# Side-chain swaps in a minibinder against a MaoC-like protein

The target is a bacterial MaoC-like domain-containing protein.

Target sequence: MQKGITFEGFHRGDRFTTGRRTVTETDVMQFVCLVGLFEPLFIDAEYIRNESLFGERIAPGSLTFGMAEGLTVQTGIIHGTAMAFVGLERMRLYAPVKVGDTIQVEIEVLDAKEVKSRGGGIVVFRQVVRNQQKDAVMEYDVSRMIRGARQEEKEGRSQ

Starting binder sequence: GEKMTGKQFDARMSRKNRRLTAARKALAKDPDDKKAQAEEEATVAEMLALRKEFFAQHGVDLN

Here is the predicted structure of the unmutated complex.
């Protein structure tokens, strides 16, 4: 994968769009098992059908967030240039993501602030997760430390 | 009483999403469009309020 955009290459208003990914029941159950979300809402089909708000299996919001970050990584825009996940703000859930939905992320650069001591800076990305109807189902602002173009690479970090 | 169903919630949220999309398209053309800015803000607030109302009707208090 080609090296991503360095800090100097990100400008307020830049837009990127990810590929699409269909959320499967396997994805949900693997995530539930991985992180221990053993609640009736995620593991009890009778509860889901008879007592849950939507009557069908939905993705945990945390899974949707994780998949959105994965889709972002797959664009390559931060490949080998992201140094740290700095923060997450204004996470809003609008609608459920259901098994069988296909999601895609629209990305906008909201801000880029130089951190002089590191030769790069903090870039704030607005991430809008859309479903197959193009409805926004989730959005959040993520801040990442992005290396500058002249930063020395360390062994193993760029791979 | 009369509680909003998940299906009714989905339909109402989808309608609000179309309004949000329209407002955001206008802002992409003119970021300083004050009418579109106000419409985007109002629509997001309505979407959050609709979700809060739906959960509250089903015994879940969203902050």
């Amino acid at each position: 994968m080609q090296k991503g955009i360095t800090f100097e290459g990100f400008h307020r208003g830049d837009r990127f769009t990810t590929g699409r990914r269909t959320v499967t029941e396997t994805d949900v159950m693997q995530f539930v098992c991985l992180v221990g979300l053993f609640e009736p809402l995620f593991i009890d089909a009778e509860y889901i059908r008879n007592e849950s708000l939507f009557g069908e299996r939905i993705a945990p919001g945390s899974l949707t967030f994780g998949m959105a970050e994965g889709l972002t990584v797959q664009t390559g825009i931060i490949h080998g240039t992201a140094m740290a996940f700095v923060g997450l703000e204004r996470m809003r859930l609008y609608a459920p993501v259901k098994v069988g939905d296909t999601i895609q992320v629209e990305i906008e650069v909201l801000d880029a602030k130089e951190v002089k001591s590191r030769g790069g800076g903090i870039v704030v990305f607005r991430q809008v997760v859309r479903n197959q109807q193009k409805d926004a189902v989730m959005e959040y602002d993520v801040s990442r430390m992005i290396r500058g173009a002249r930063q020395e690479e360390k062994e193993g970090r760029s791979q | 009483g009369e509680k909003m169903t998940g299906k009714q919630f989905d339909a109402r949220m989808s309608r609000k999403n179309r309004r949000l999309t329209a407002a955001r398209k206008a802002l992409a053309k003119d970021p300083d469009d004050k009418k579109a800015q106000a419409e985007e803000e109002a629509t997001v607030a309505e979407m959050l309020a609709l979700r809060k109302e739906f959960f509250a009707q089903h015994g879940v208090d969203l902050n």

Every structure and binding outcome here comes from computation, not from measurement.

## L48Y

Suppose L48Y is introduced into the starting binder. What happens to its binding?

Prediction: It probably weakens. Leu48, on the binder's second helix, rests against the target's Arg92 and Tyr94. With tyrosine there, the complex cannot be modelled reliably, perhaps because the ring needs more room. The starting design stays.

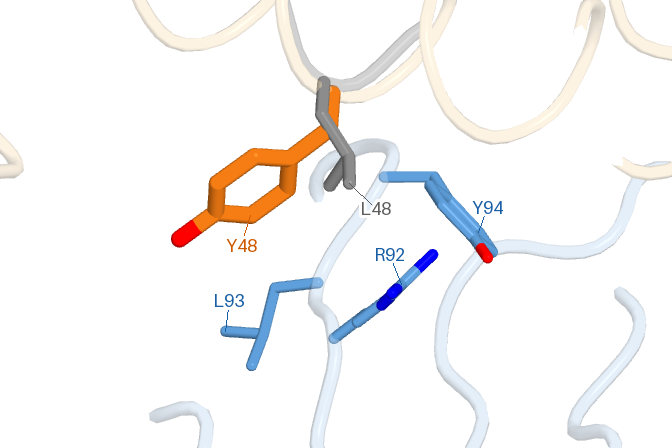
L48Y beside target Arg92, Leu93 and Tyr94, with the old side chain gray, the new one orange and target residues blue. In every panel, a dashed line is a polar contact in that particular model; a bond that most other predictions lack is treated as absent in the text.

## A26V

Up, down, or flat: binding after A26V?

Prediction: Flat. Neither alanine nor valine at this spot on the binder's first helix keeps in touch with the target, so the added bulk seems to have nothing to engage. The swap is dropped.

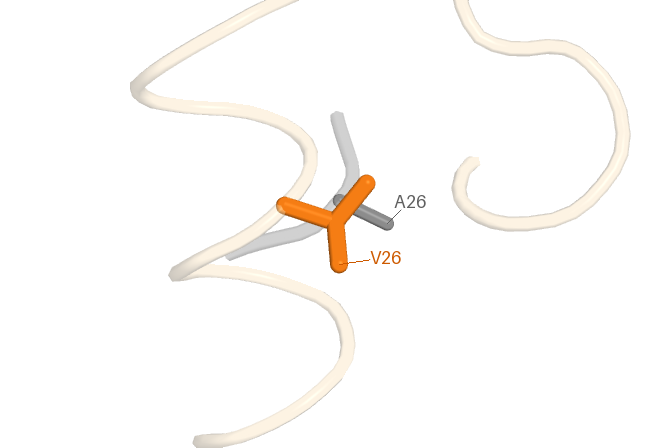
A26V, with no target residue near enough to be drawn.

## F9I, D10T, F54E and F55V

Is the design with F9I, D10T, F54E and F55V a gain or a loss for binding?

Prediction: Seemingly a large loss. Originally, binder Phe9 and Phe54 meet the target's own Phe54, binder Phe54 and Phe55 cover target Leu53, and binder Asp10 pairs with target Lys98. The variant has no dependable placement and is discarded. Removing aromatic rings and putting a charge against an oily patch could both hurt, but no single swap can be blamed.

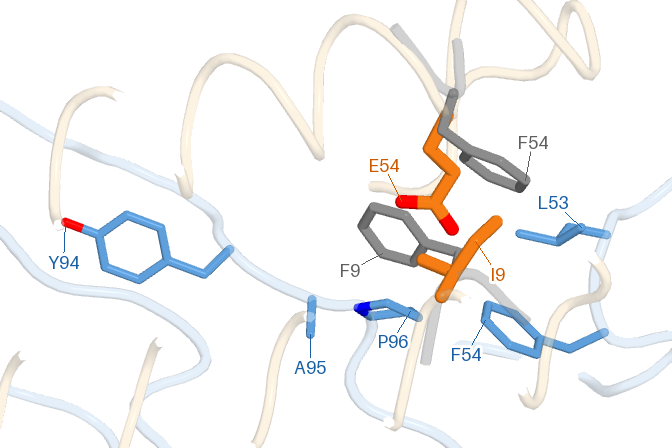
F54E and F9I near target Leu53, Phe54, Tyr94 and Pro96.

## N17D

In which direction does N17D push binding?

Prediction: Sharply downward. Asn17, on the binder's first helix, nestles against target Asp135 and Ala136 and hydrogen-bonds to the latter's backbone. Aspartate has a similar shape, but it lacks the amide's hydrogen-bond donor and brings negative charge toward Asp135. Either could explain why its docking is uncertain. Asn17 stays.

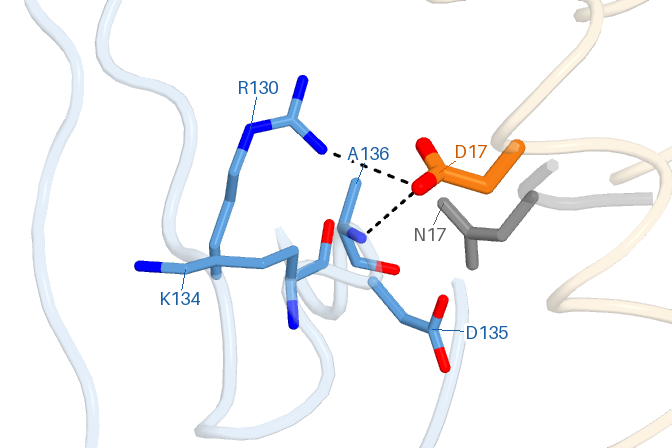
N17D with target Arg130, Lys134, Asp135 and Ala136.

## D10N, E40K, M47L and F55L

Suppose the binder takes on D10N, E40K, M47L and F55L. What happens to binding?

Prediction: It likely weakens a great deal. The swaps remove the acids that pair with target Lys98 and Arg126, and reshape the side chains lying on target Tyr94 and Leu53. No trustworthy complex emerges, and the set is dropped. Binder Lys40 may repel Arg126, though its effect is not isolated.

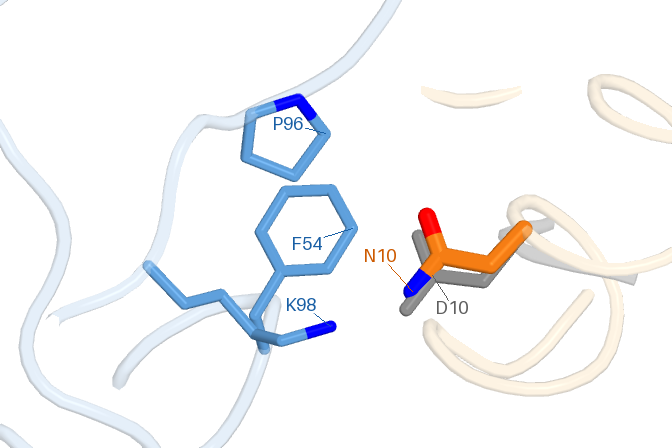
D10N near target Phe54, Pro96 and Lys98.

## E40D

Does E40D leave binding up, down, or flat?

Prediction: Flat. Glu40, on the binder's second helix, forms a salt bridge with target Arg126, which the shorter aspartate does not maintain. That suggests the bridge contributes little. The best design so far keeps Glu40.

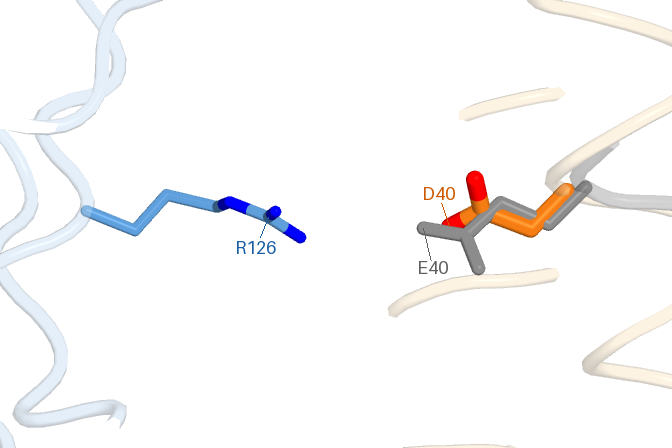
E40D and target Arg126.

## D10L, M13P, N17S and F54N

Would you call D10L, M13P, N17S and F54N together a gain or a loss?

Prediction: Apparently a heavy loss. The replaced binder residues reach across the site: Asp10 to target Lys98, Met13 to target Tyr94, Asn17 to target Asp135 and Ala136, and Phe54 to target Leu53 and Phe54. Proline may also distort the first helix. The new contacts are too uncertain to separate these causes, and none of the swaps is kept.

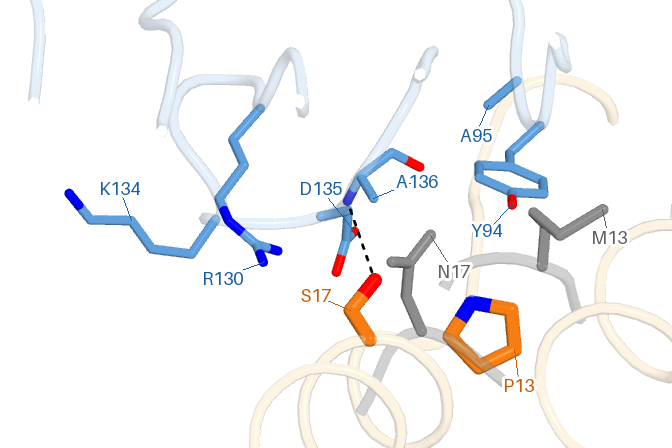
N17S and M13P near target Tyr94, Asp135 and Ala136.

## D10E

Which way does D10E push binding?

Prediction: Upward. Asp10, on the binder's first helix, already forms a salt bridge with target Lys98. Glutamate preserves it and also lies against target Phe54 and Pro96. Its extra methylene seems to add nonpolar contact without sacrificing the charge pair. This becomes the best design so far.

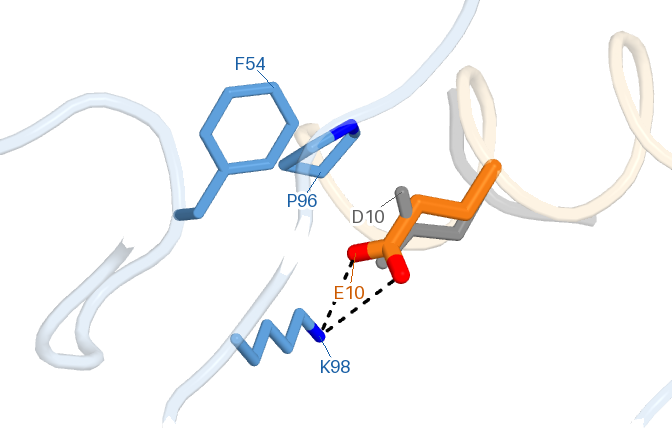
D10E with target Phe54, Pro96 and Lys98.

## R51K

Suppose R51K is added to the D10E design. How does binding respond?

Prediction: Probably with little change. Arg51, on the binder's second helix, hydrogen-bonds to the backbone of target Leu93 and leans on Leu93 and Tyr94. Lysine gives up the packing but retains the bond, hinting that the bond matters more. The swap is not adopted.

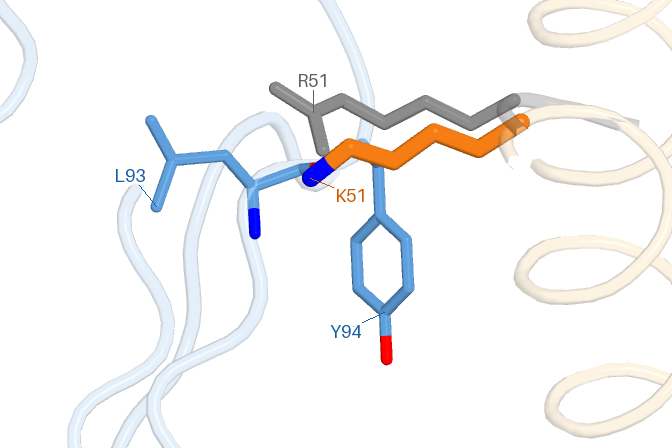
R51K beside target Leu93 and Tyr94.

## F9Y, E10Q, S14L and M47K

Up, down, or flat: binding after F9Y, E10Q, S14L and M47K?

Prediction: Far down. E10Q neutralizes the partner of target Lys98, S14L removes the hydroxyl bonded to target Asp135, M47K puts a charge where methionine meets target Tyr94, and F9Y enlarges the ring against target Phe54. The bound arrangement becomes doubtful, plausibly through several of these changes at once. The set is discarded.

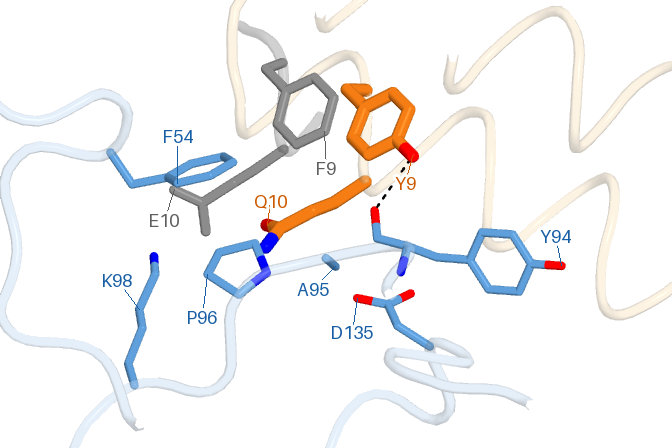
E10Q and F9Y near target Phe54, Tyr94, Pro96 and Lys98.

## N17Q

In your view, is N17Q a gain or a loss for binding?

Prediction: Seemingly a large loss. Like binder Asn17, glutamine sits against target Asp135 and Ala136 and bonds to the Ala136 backbone, so the contacts do not explain the drop. Taken with N17D, it suggests a need for both asparagine's length and its amide. Asn17 is retained.

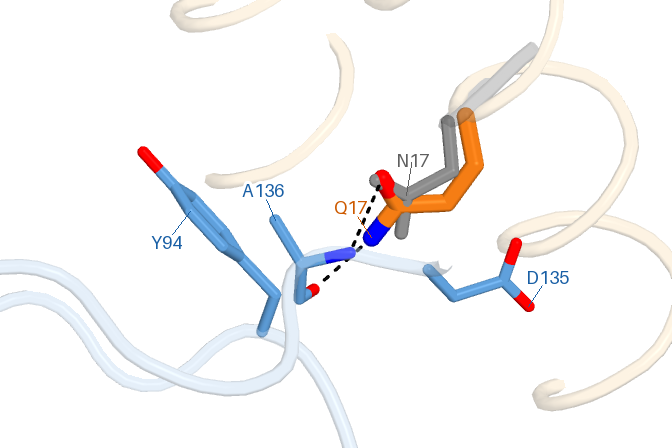
N17Q with target Tyr94, Asp135 and Ala136.

## M13G

In which direction does M13G move binding?

Prediction: Nowhere; it stays about level. Met13, on the binder's first helix, lies on target Tyr94. Glycine loses that contact, and binder Arg51 also slips off the ring. Neither contact appears essential, perhaps because the second helix still covers Tyr94. The swap is left out.

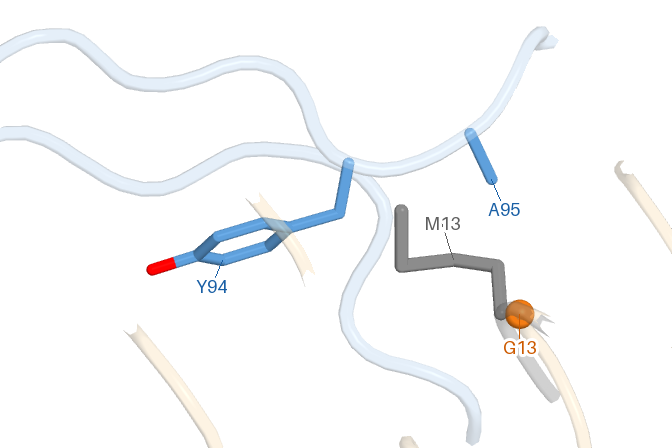
M13G near target Tyr94 and Ala95.

## F9Y

Suppose F9Y alone is made in the best design so far. What happens to binding?

Prediction: Probably very little. The ring, on the binder's first helix, still meets target Phe54, and tyrosine adds a hydrogen bond to the backbone of target Tyr94. Meanwhile, binder Arg51 loses its contact with Tyr94, so the effects may cancel. Phe9 stays.

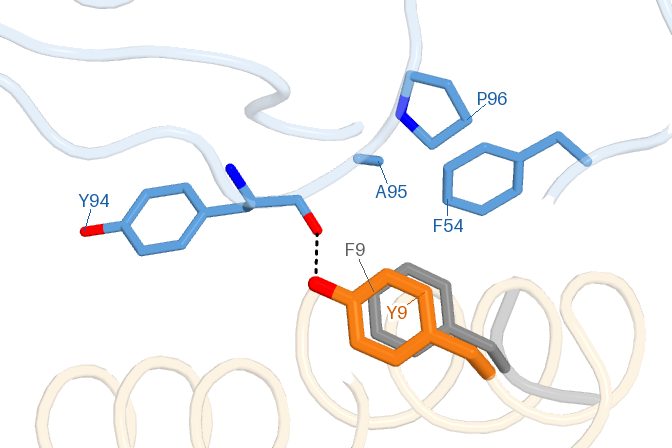
F9Y among target Phe54, Tyr94, Ala95 and Pro96.

## R51T

Is binding up, down, or flat after R51T?

Prediction: Down. Threonine only grazes target Leu93, losing arginine's backbone hydrogen bond and its packing. Binder Leu48 also leaves target Tyr94, although binder Thr21 gains a bond to target Arg130. Since lysine is tolerated, this position seems to need a donor long enough to reach the backbone. Arg51 remains.

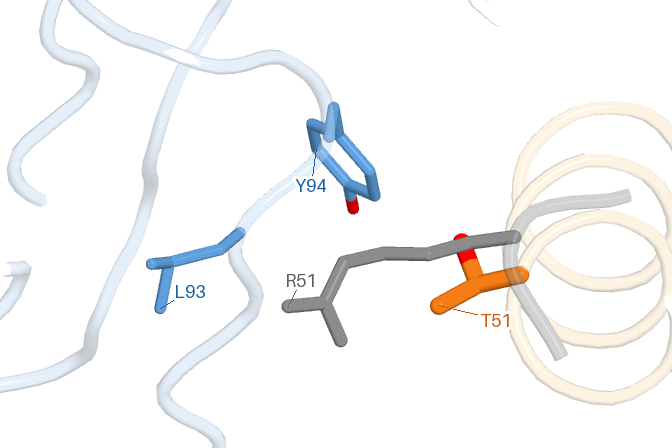
R51T beside target Leu93 and Tyr94.

## V44W

Would you judge V44W a gain or a loss?

Prediction: Apparently a severe loss. In the best design so far, Val44 on the second helix sits against target Arg92. Tryptophan leaves the binder without a credible placement, possibly because its large ring holds the helix away from the target. The swap is rejected.

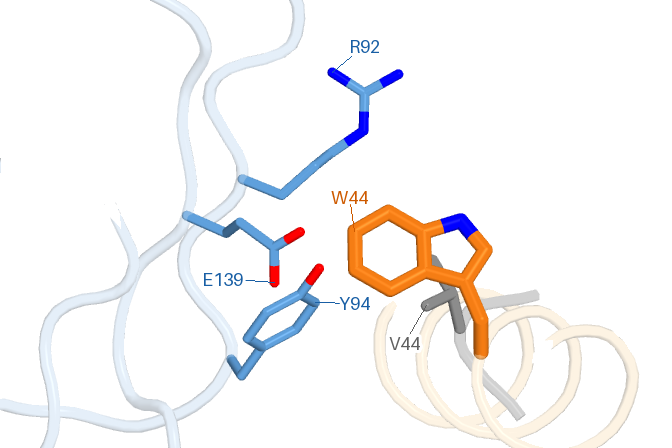
V44W near target Arg92, Tyr94 and Glu139.

## F55Y

In which direction does F55Y push binding?

Prediction: Upward. Both rings, late in the binder's second helix, rest on target Leu53, so the contacts leave the gain unexplained. A hydroxyl might suit a partly exposed position, but that is conjecture. F55Y joins D10E in the best design so far.

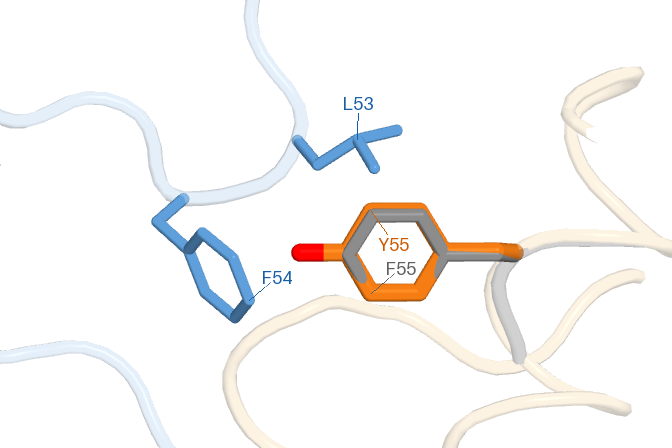
F55Y with target Leu53 and Phe54.

## R24K

Suppose R24K is introduced. What becomes of binding?

Prediction: It likely stays much the same. Arg24, on the binder's first helix, pairs with target Glu139 while close to the like charges of target Arg126 and Arg130. Lysine keeps the pair and avoids Arg130, which bonds to binder Thr21. However, binder Glu40 loses its bridge to Arg126 and approaches the negative Glu139. The changes may offset each other, and Arg24 is kept.

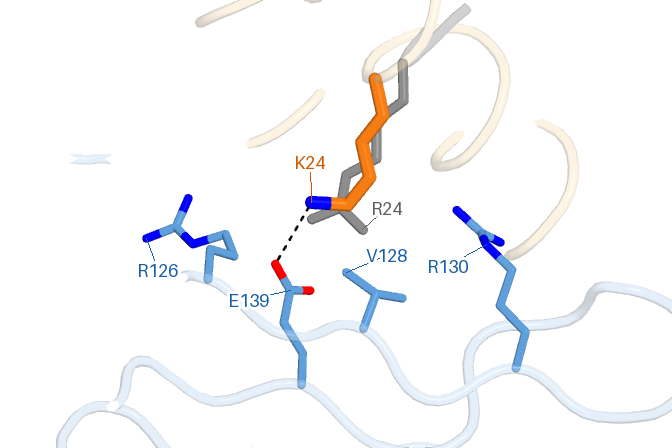
R24K among target Arg126, Val128, Arg130 and Glu139.

## E2P, L20F, T43A and N63Q

Up, down, or flat: binding after E2P, L20F, T43A and N63Q?

Prediction: Up. On the binder's first helix, Phe20 reaches target Ala136, whereas leucine makes no lasting contact. Binder Thr21 gains a hydrogen bond to target Arg130, and binder Arg24 moves clear of that charge and settles against target Arg126. Binder loop positions 2 and 63 and second-helix position 43 have no stable target contact before or after. L20F is thus a plausible contributor, but it is never tested alone. All four swaps are kept.

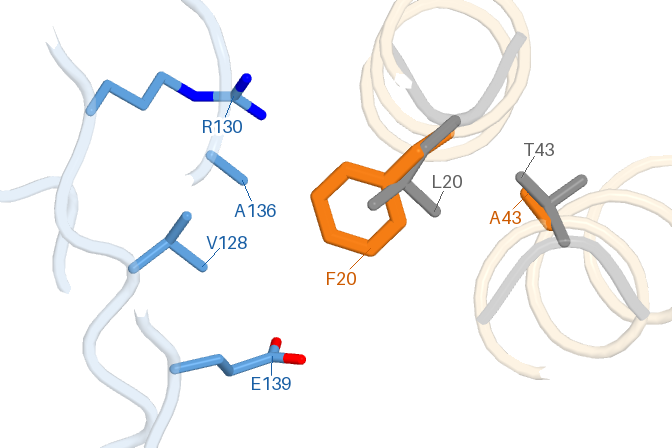
L20F and T43A with target Val128, Arg130, Ala136 and Glu139.

## The best design overall

The best design carries E2P, D10E, L20F, T43A, F55Y and N63Q. It is predicted to bind far better than the starting binder, and its interface is modelled with confidence.

Final sequence: GPKMTGKQFEARMSRKNRRFTAARKALAKDPDDKKAQAEEEAAVAEMLALRKEFYAQHGVDLQ

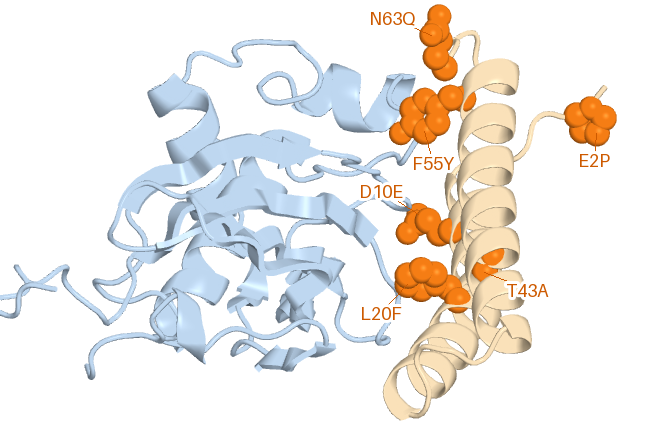
The whole final complex, with the target pale blue, the binder pale orange and the changed side chains as orange spheres.

## What this target wants from a binder

On the binder's first helix, the predictions favor glutamate at position 10, long enough to touch target Phe54 and Pro96 while pairing with Lys98, and asparagine at 17, bonded to the backbone of target Ala136. Phenylalanine at 20 is favored as part of a group. Position 9 accepts phenylalanine or tyrosine, and position 24 accepts arginine or lysine opposite target Glu139.

On the second helix, they favor modest aliphatic side chains at 44 and 48, by target Arg92 and Tyr94, and a long hydrogen-bond donor at 51 for the backbone of target Leu93. Tyrosine at 55 is preferred over phenylalanine against target Leu53, which binder Phe54 and His58 also cover. The contacts of binder Met13 and Glu40 each appear dispensable.

The predictions argue against an acid or a longer amide at 17, bulky rings at 44 or 48, and a short side chain at 51. They also disfavor every tested combination that removes the acid at 10 while altering other interface residues.